Engineer: The target is an anti-sigma factor antagonist from Actinomycetes.

Target sequence: MSQARLSVSRYTTPDGVHVVVLAGDIDHTTAGTFRQALTAPDGSAPRAVVDFGDVTFMDSSGINVLVAANNTARSRDGWLRLARTPTPVLALLRIVGLDDVAPLYPTVEDAFAPQLAT

Starting minibinder: SLSLSPEERRVKLSIAEYAYPLWKEKGKEKVERMIEEGASEEDIEQVIKNVEEVLELLKSAIKILQ

This is the structural model for those sequences.
């Protein structure tokens, strides 16, 4: 029996921000798990921080999930923010321009209220 | 966006040049783990294709931004 290659933990801050904590690999075999983790269960507008700090690999299938999730969040007047993104993923996001529409943060705490942090 | 200031263009070129070998290394490591874990040939081939998509994107960006 193979071990799950992508682990997902979720919690919600007192201010209603959903935090999705990921560990492991994001590829075509785990993309469905990743997509589900980013889907608001009640169809509400997502206000979510994705914590990539323990992600060990991510390829184009993961980027595609992020793009779709960000588009959905924006269409519902929500947002998606990315924290602790691995260096190779961060570089790719900056090259494709996703960082212009899904902000990137060095820490999860920075992502909660960037306009109010300070 | 391709409407970049000279500084933004230089930064993106530097990022792409840094990212290309890193992605190649991470892709190789991932495939090696998949082989060790007994992943199917189909899954390994798909990961290779997905990594190659990223590498081609980075190579194209380097060429355009130079």
């Amino acid at each position: 029996m193979s071990q799950a290659r992508l682990s997902v933990s979720r919690y919600t801050t007192p201010d209603g921000v959903h935090v999705v904590v990921l560990a492991g690999d994001i590829d075509h075999t785990t993309a469905g798990t990743f997509r589900q983790a980013l889907t608001a269960p009640d169809g509400s507008a997502p206000r979510a921080v994705v914590d990539f700090g323990d992600v060990t690999f991510m390829d184009s299938s993961g980027i595609n999930v992020l793009v779709a999730a960000n588009n959905t969040a924006r269409s519902r007047d929500g947002w998606l923010r990315l924290a602790r993104t691995p260096t190779p993923v961060l570089a790719l996001l900056r090259i494709v321009g996703l960082d212009d529409v899904a902000p990137l943060y060095p820490t999860v705490e920075d992502a909660f209220a960037p306009q109010l942090a300070t | 966006s391709l409407s970049l200031s000279p500084e933004e263009r230089r930064v993106k070129l530097s990022i792409a040049e840094y990212a290309y070998p890193l992605w190649k290394e991470k892709g190789k490591e991932k495939v090696e783990r998949m082989i060790e874990e007994g992943a199917s040939e189909e899954d390994i081939e798909q990961v290779i294709k997905n990594v190659e998509e990223v590498l081609e994107l980075l190579k194209s960006a380097i060429k355009i931004l130079q």

Analyst: All structures here are computed, so every effect on binding is a prediction rather than a measurement.

Engineer: The first round makes A19Y and V47R in the binder. What happens?

Analyst: The pair is expected to hurt badly, so the starting design remains the baseline. Tyrosine 19 rests against target P88 and A91, where alanine only grazed A91. Position 47 trades hydrophobic contact with target F57 for a salt bridge to D27, but brings a positive charge near the target's R5. Binder I15, A16 and Y18 each lose some packing. Crowding or repulsion could be responsible.

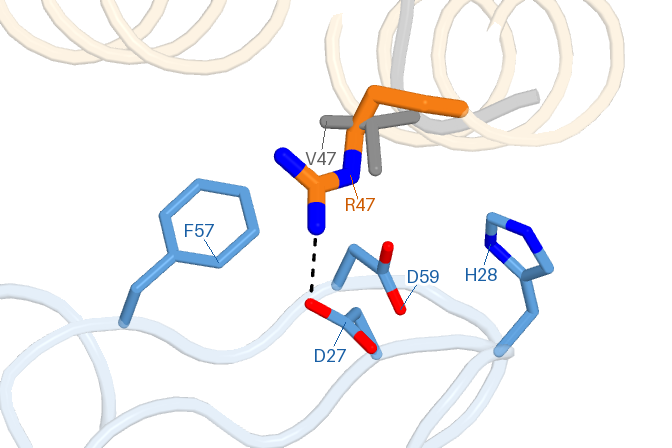
V47R beside target D27, H28, F57 and D59, with the old side chain gray, the new one orange and target residues blue. The close-ups each come from a single predicted structure, whose polar contacts are dashed; some don't hold up in repeat predictions, and the text doesn't count them.

Engineer: What about K12V alone, in the binder's first helix?

Analyst: That is expected to be a much weaker binder. Lysine reaches the backbone of target R94 with a hydrogen bond, whereas valine merely brushes I95. Binder A16, L22 and L57 also lose hydrophobic contacts, suggesting that a short, branched residue here disturbs the wider fit.

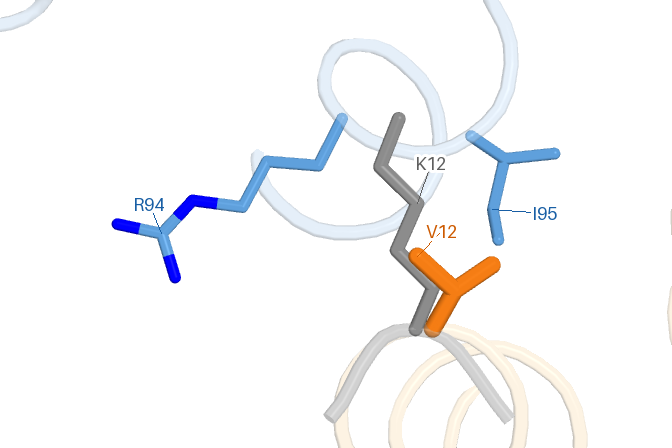
K12V with target R94 and I95.

Engineer: How do V11I and E37D fare together?

Analyst: Little change is expected, and neither is kept. Both sit at the interface's edge. Either residue at 11 hardly reaches target R94, and shortening 37 removes only a glancing contact with target R5.

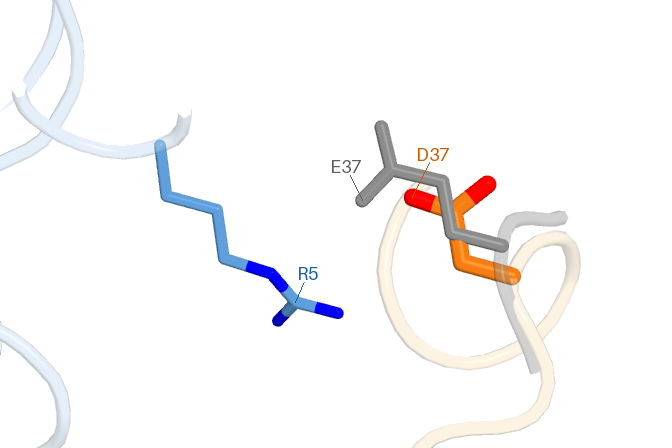
E37D with target R5.

Engineer: And Y18W with L22V?

Analyst: This pair is expected to help and becomes the baseline. Tyrosine 18 lay against target T87, while the broader tryptophan also covers P88 and A91 on that helix. The smaller valine at 22 keeps leucine's contact with target P88. Both suit a largely nonpolar patch, though this round cannot divide the credit.

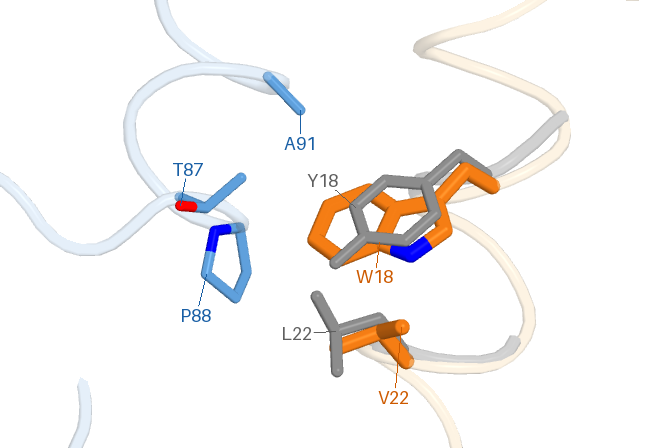
Y18W and L22V with target T87, P88 and A91.

Engineer: From there, what do A16E, D43T and L58R do?

Analyst: They are expected to hurt and are dropped. Glutamate 16 loses alanine's contact with target I95. Threonine 43 gives up aspartate's hydrogen bond and packing with target H28. Position 58 shifts from target L92 to I95, now carrying a charge to a hydrophobic surface. Any of these could contribute.

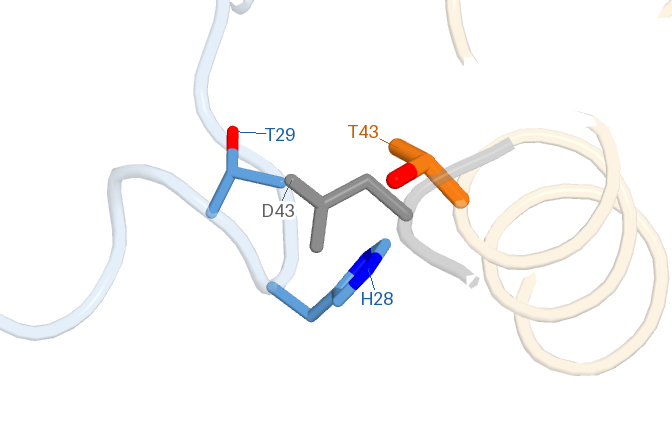
D43T with target H28 and T29.

Engineer: What does E53D do in the second helix?

Analyst: Binding is expected to stay about the same, so the baseline stands. The shorter acid loses its hydrogen bond to target S60, which appears dispensable. The bond from binder K12 to target R94 also disappears, so losing that bond probably cannot explain the whole K12V result.

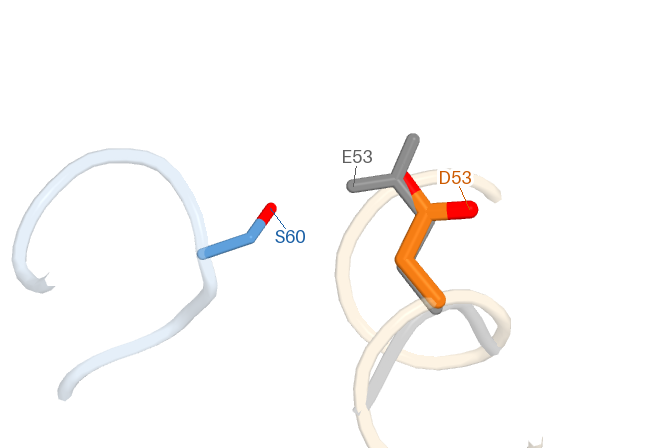
E53D with target S60.

Engineer: Suppose two glutamates become amides, E37Q and E53Q.

Analyst: No real difference is expected, and they are not carried forward. In this baseline, binder E37 forms a salt bridge with target R5, which glutamine replaces with a hydrogen bond. Glutamine 53 still bonds to target S60. Neither charge seems essential.

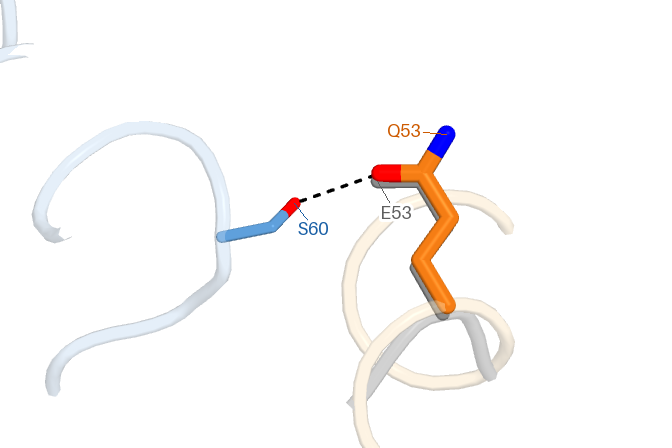
E53Q with target S60.

Engineer: What is the prediction for N50L?

Analyst: It is expected to hurt a great deal, so asparagine stays. Both side chains lie against target D59, and the contacts do not explain the drop. One possibility is that leucine shields this polar spot from water without offering any hydrogen bonds in return.

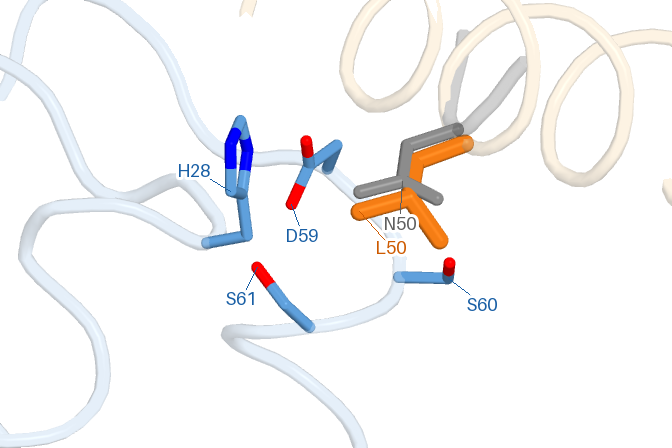
N50L with target H28, D59, S60 and S61.

Engineer: And E53Q by itself?

Analyst: It is expected to be neutral, leaving the baseline unchanged. The amide bonds to target S60 just as the acid does, which supports the idea that charge matters little at 53.

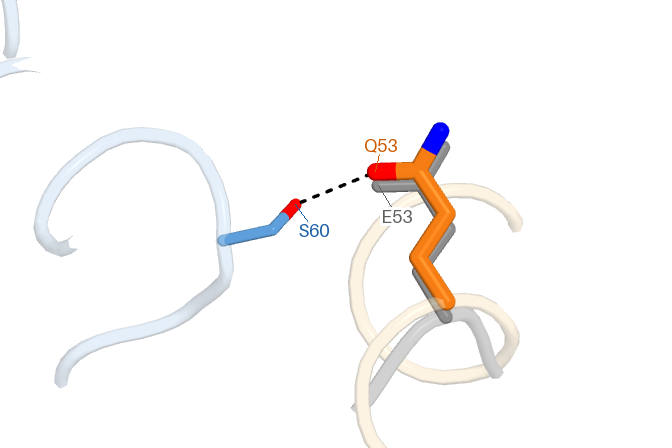
E53Q beside target S60.

Engineer: What if W18Y restores the original tyrosine?

Analyst: Expected binding is about level, and tryptophan stays. Tyrosine keeps target T87 but gives up P88 and A91, at little apparent cost. Since this variant is simply the starting design plus L22V, valine 22 probably supplies much of the earlier gain, although its contacts do not show why.

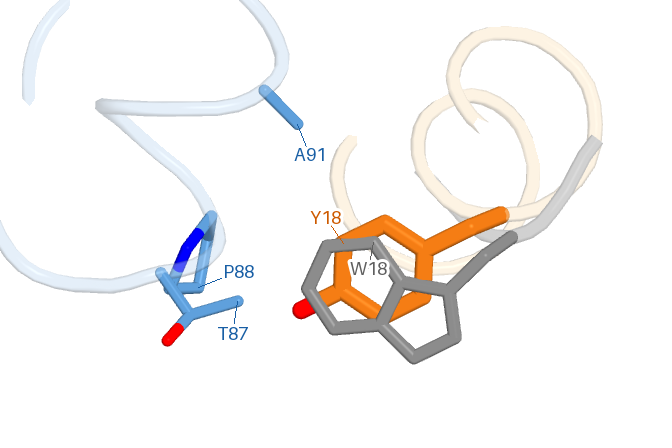
W18Y with target T87, P88 and A91.

Engineer: How does N50D compare with the baseline?

Analyst: It is expected to be a stronger binder and is adopted. Aspartate stays against target D59 and adds a backbone hydrogen bond to S60. Elsewhere, binder W23 gains contact with target F57, and binder D43 with target T29. A closer fit may outweigh the repulsion between the neighboring aspartates. Together with N50L, this suggests that 50 needs a small polar side chain.

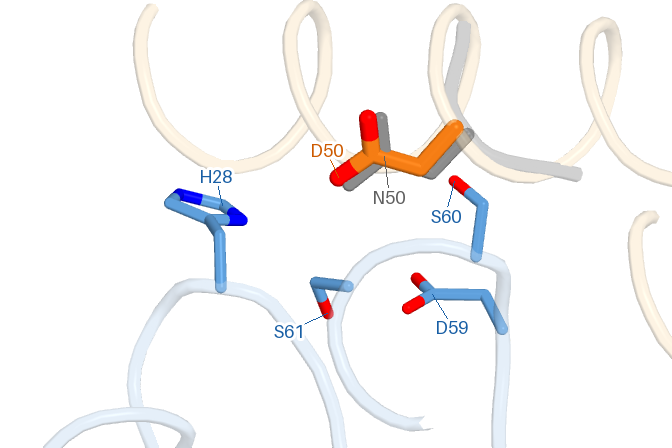
N50D with target H28, D59, S60 and S61.

Engineer: The next round combines W23Y, K26L and E53D. What comes of it?

Analyst: Together they are expected to help, and all three join the baseline. Tryptophan 23 hydrogen-bonded to the backbone of target P88. Tyrosine bonds to the backbones of both M58 and P88, though its packing narrows to P88 and L92. Leucine 26 keeps lysine's contact with target P88 and adds F57, a natural partner for a nonpolar side chain. Aspartate 53 again loses the bond to target S60. E53D was neutral alone, so the gain likely comes from 23, 26 or both.

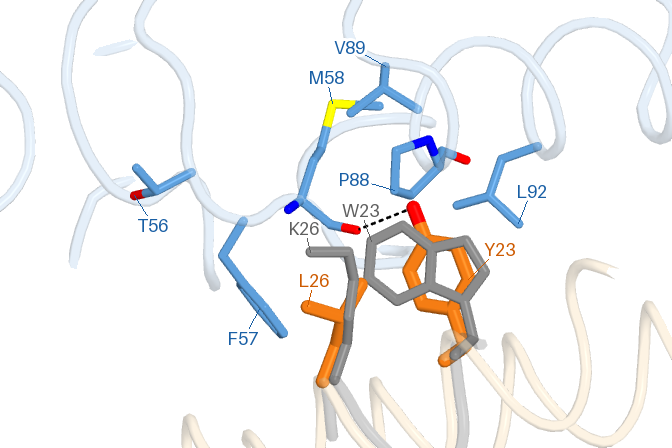
W23Y and K26L with target T56, F57, M58, P88, V89 and L92.

Engineer: What about A16W, L57I and L58F?

Analyst: The result is expected to be a far weaker binder and is set aside. Tryptophan 16 spreads from target I95 onto A91 and R94, phenylalanine 58 spreads from I95 onto A91 and L92, and isoleucine 57 keeps I95 and V96. However, binder I15 loses target A91 and I95, and binder K12 loses its hydrogen bond. The large rings may displace packing that already fits well.

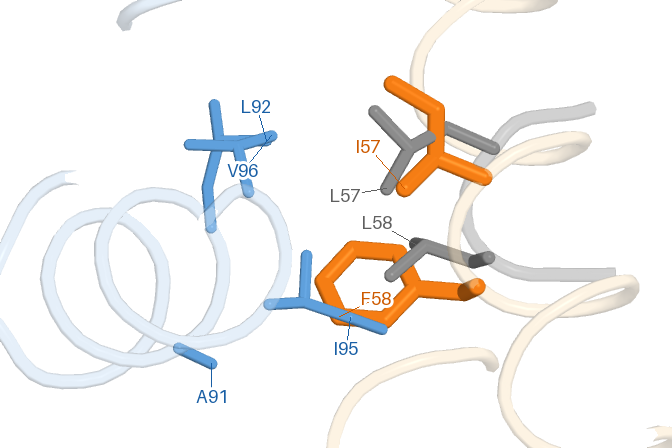
L57I and L58F with target A91, L92, I95 and V96.

Engineer: How does the binder respond to K12R, W18Y and D50N?

Analyst: These are expected to hurt severely, so the baseline holds. Arginine 12 exchanges the bond to target R94 for a salt bridge with D100. Tyrosine 18 retains only target T87, and asparagine 50 bonds to target S61 instead of S60. Binder Y23 also loses its hold on target P88 and L92. Earlier rounds cast more suspicion on D50N than on W18Y, but K12R is never seen alone.

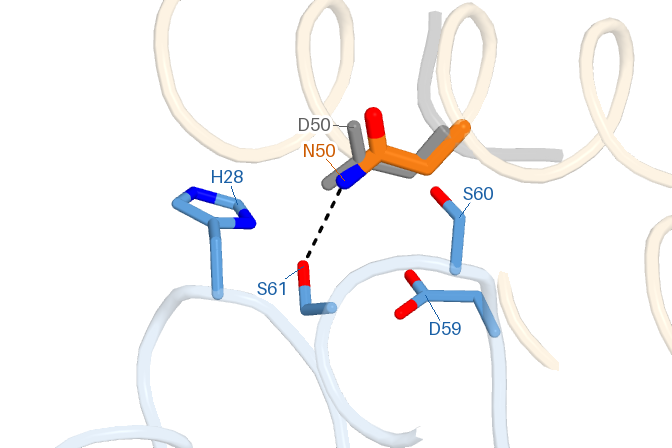
D50N with target H28, D59, S60 and S61.

Engineer: And E36A, in the first helix?

Analyst: Essentially no effect is expected, and glutamate stays. Neither side chain makes lasting contact with the target, which probably explains the indifference.

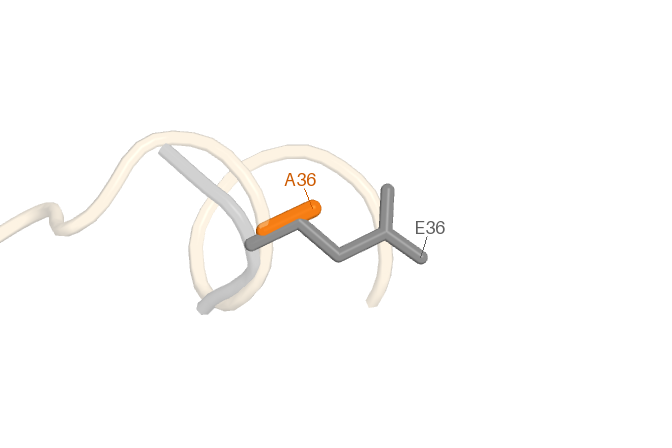
E36A, with no target residue near enough to draw.

Engineer: What happens with Y23N, K30E and R33Q?

Analyst: This variant is expected to be a much weaker binder and is rejected. It cannot be placed reliably on the target, so its new contacts are unknown. In the baseline, binder K30 forms salt bridges with target D25 and D27, and binder R33 with D25. Reversing one charge and removing the other plausibly spoils that attraction, while asparagine may be too short for tyrosine's bonds to the target backbone.

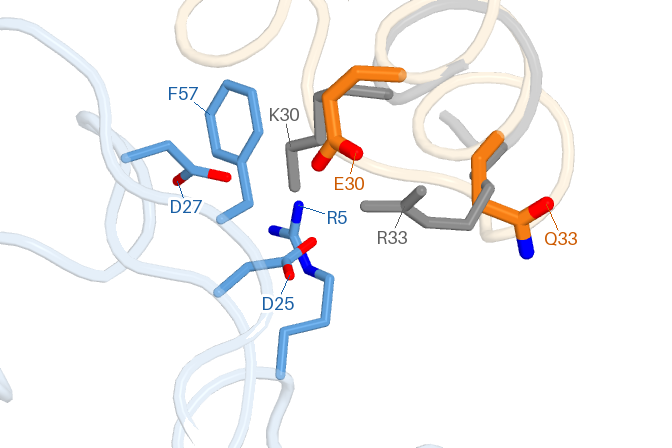
K30E and R33Q, overlaid on the baseline's pose, with target R5, D25, D27 and F57.

Engineer: Which design comes out best overall?

Analyst: The one carrying Y18W, L22V, W23Y, K26L, N50D and E53D. It is expected to be a much stronger binder than the start, and its interface is modeled with confidence.

Final sequence: SLSLSPEERRVKLSIAEWAYPVYKELGKEKVERMIEEGASEEDIEQVIKDVEDVLELLKSAIKILQ

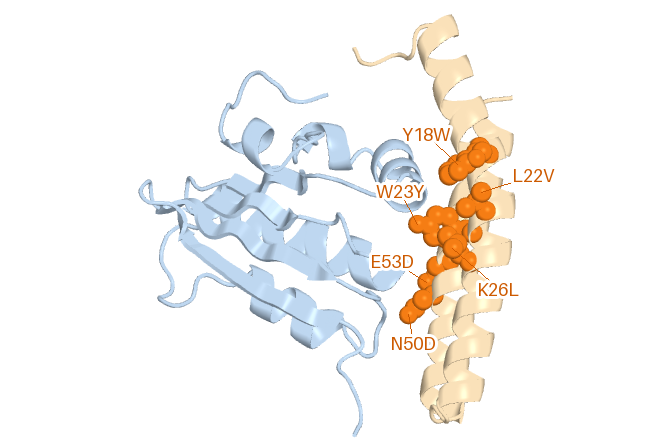
The whole final complex, with the target pale blue, the binder pale orange and side chains that differ from the start as orange spheres.

Engineer: So what does this target want from a binder?

Analyst: The predictions favor well-fitted nonpolar coverage of the target helix from T87 to V96, supplied by binder I15, A16, V22, V54, L57 and L58, with either tryptophan or tyrosine at 18. They favor tyrosine at 23, bonding to the backbones of target M58 and P88, together with leucine at 26 against target F57 and P88.

Around that core, the preferred design keeps lysine at 12, positive residues at 30 and 33 facing target D25 and D27, aspartate at 43 by target H28, and aspartate at 50 by target D59 and S60. Binder positions 11, 36, 37 and 53 tolerate the mutations tried.

The clearest things to avoid are valine at 12 and leucine at 50. With less certainty, because those mutations come in groups, the predictions also disfavor large rings at 16, 19 and 58, new charges at 16, 47 and 58, and loss of the positive pair at 30 and 33.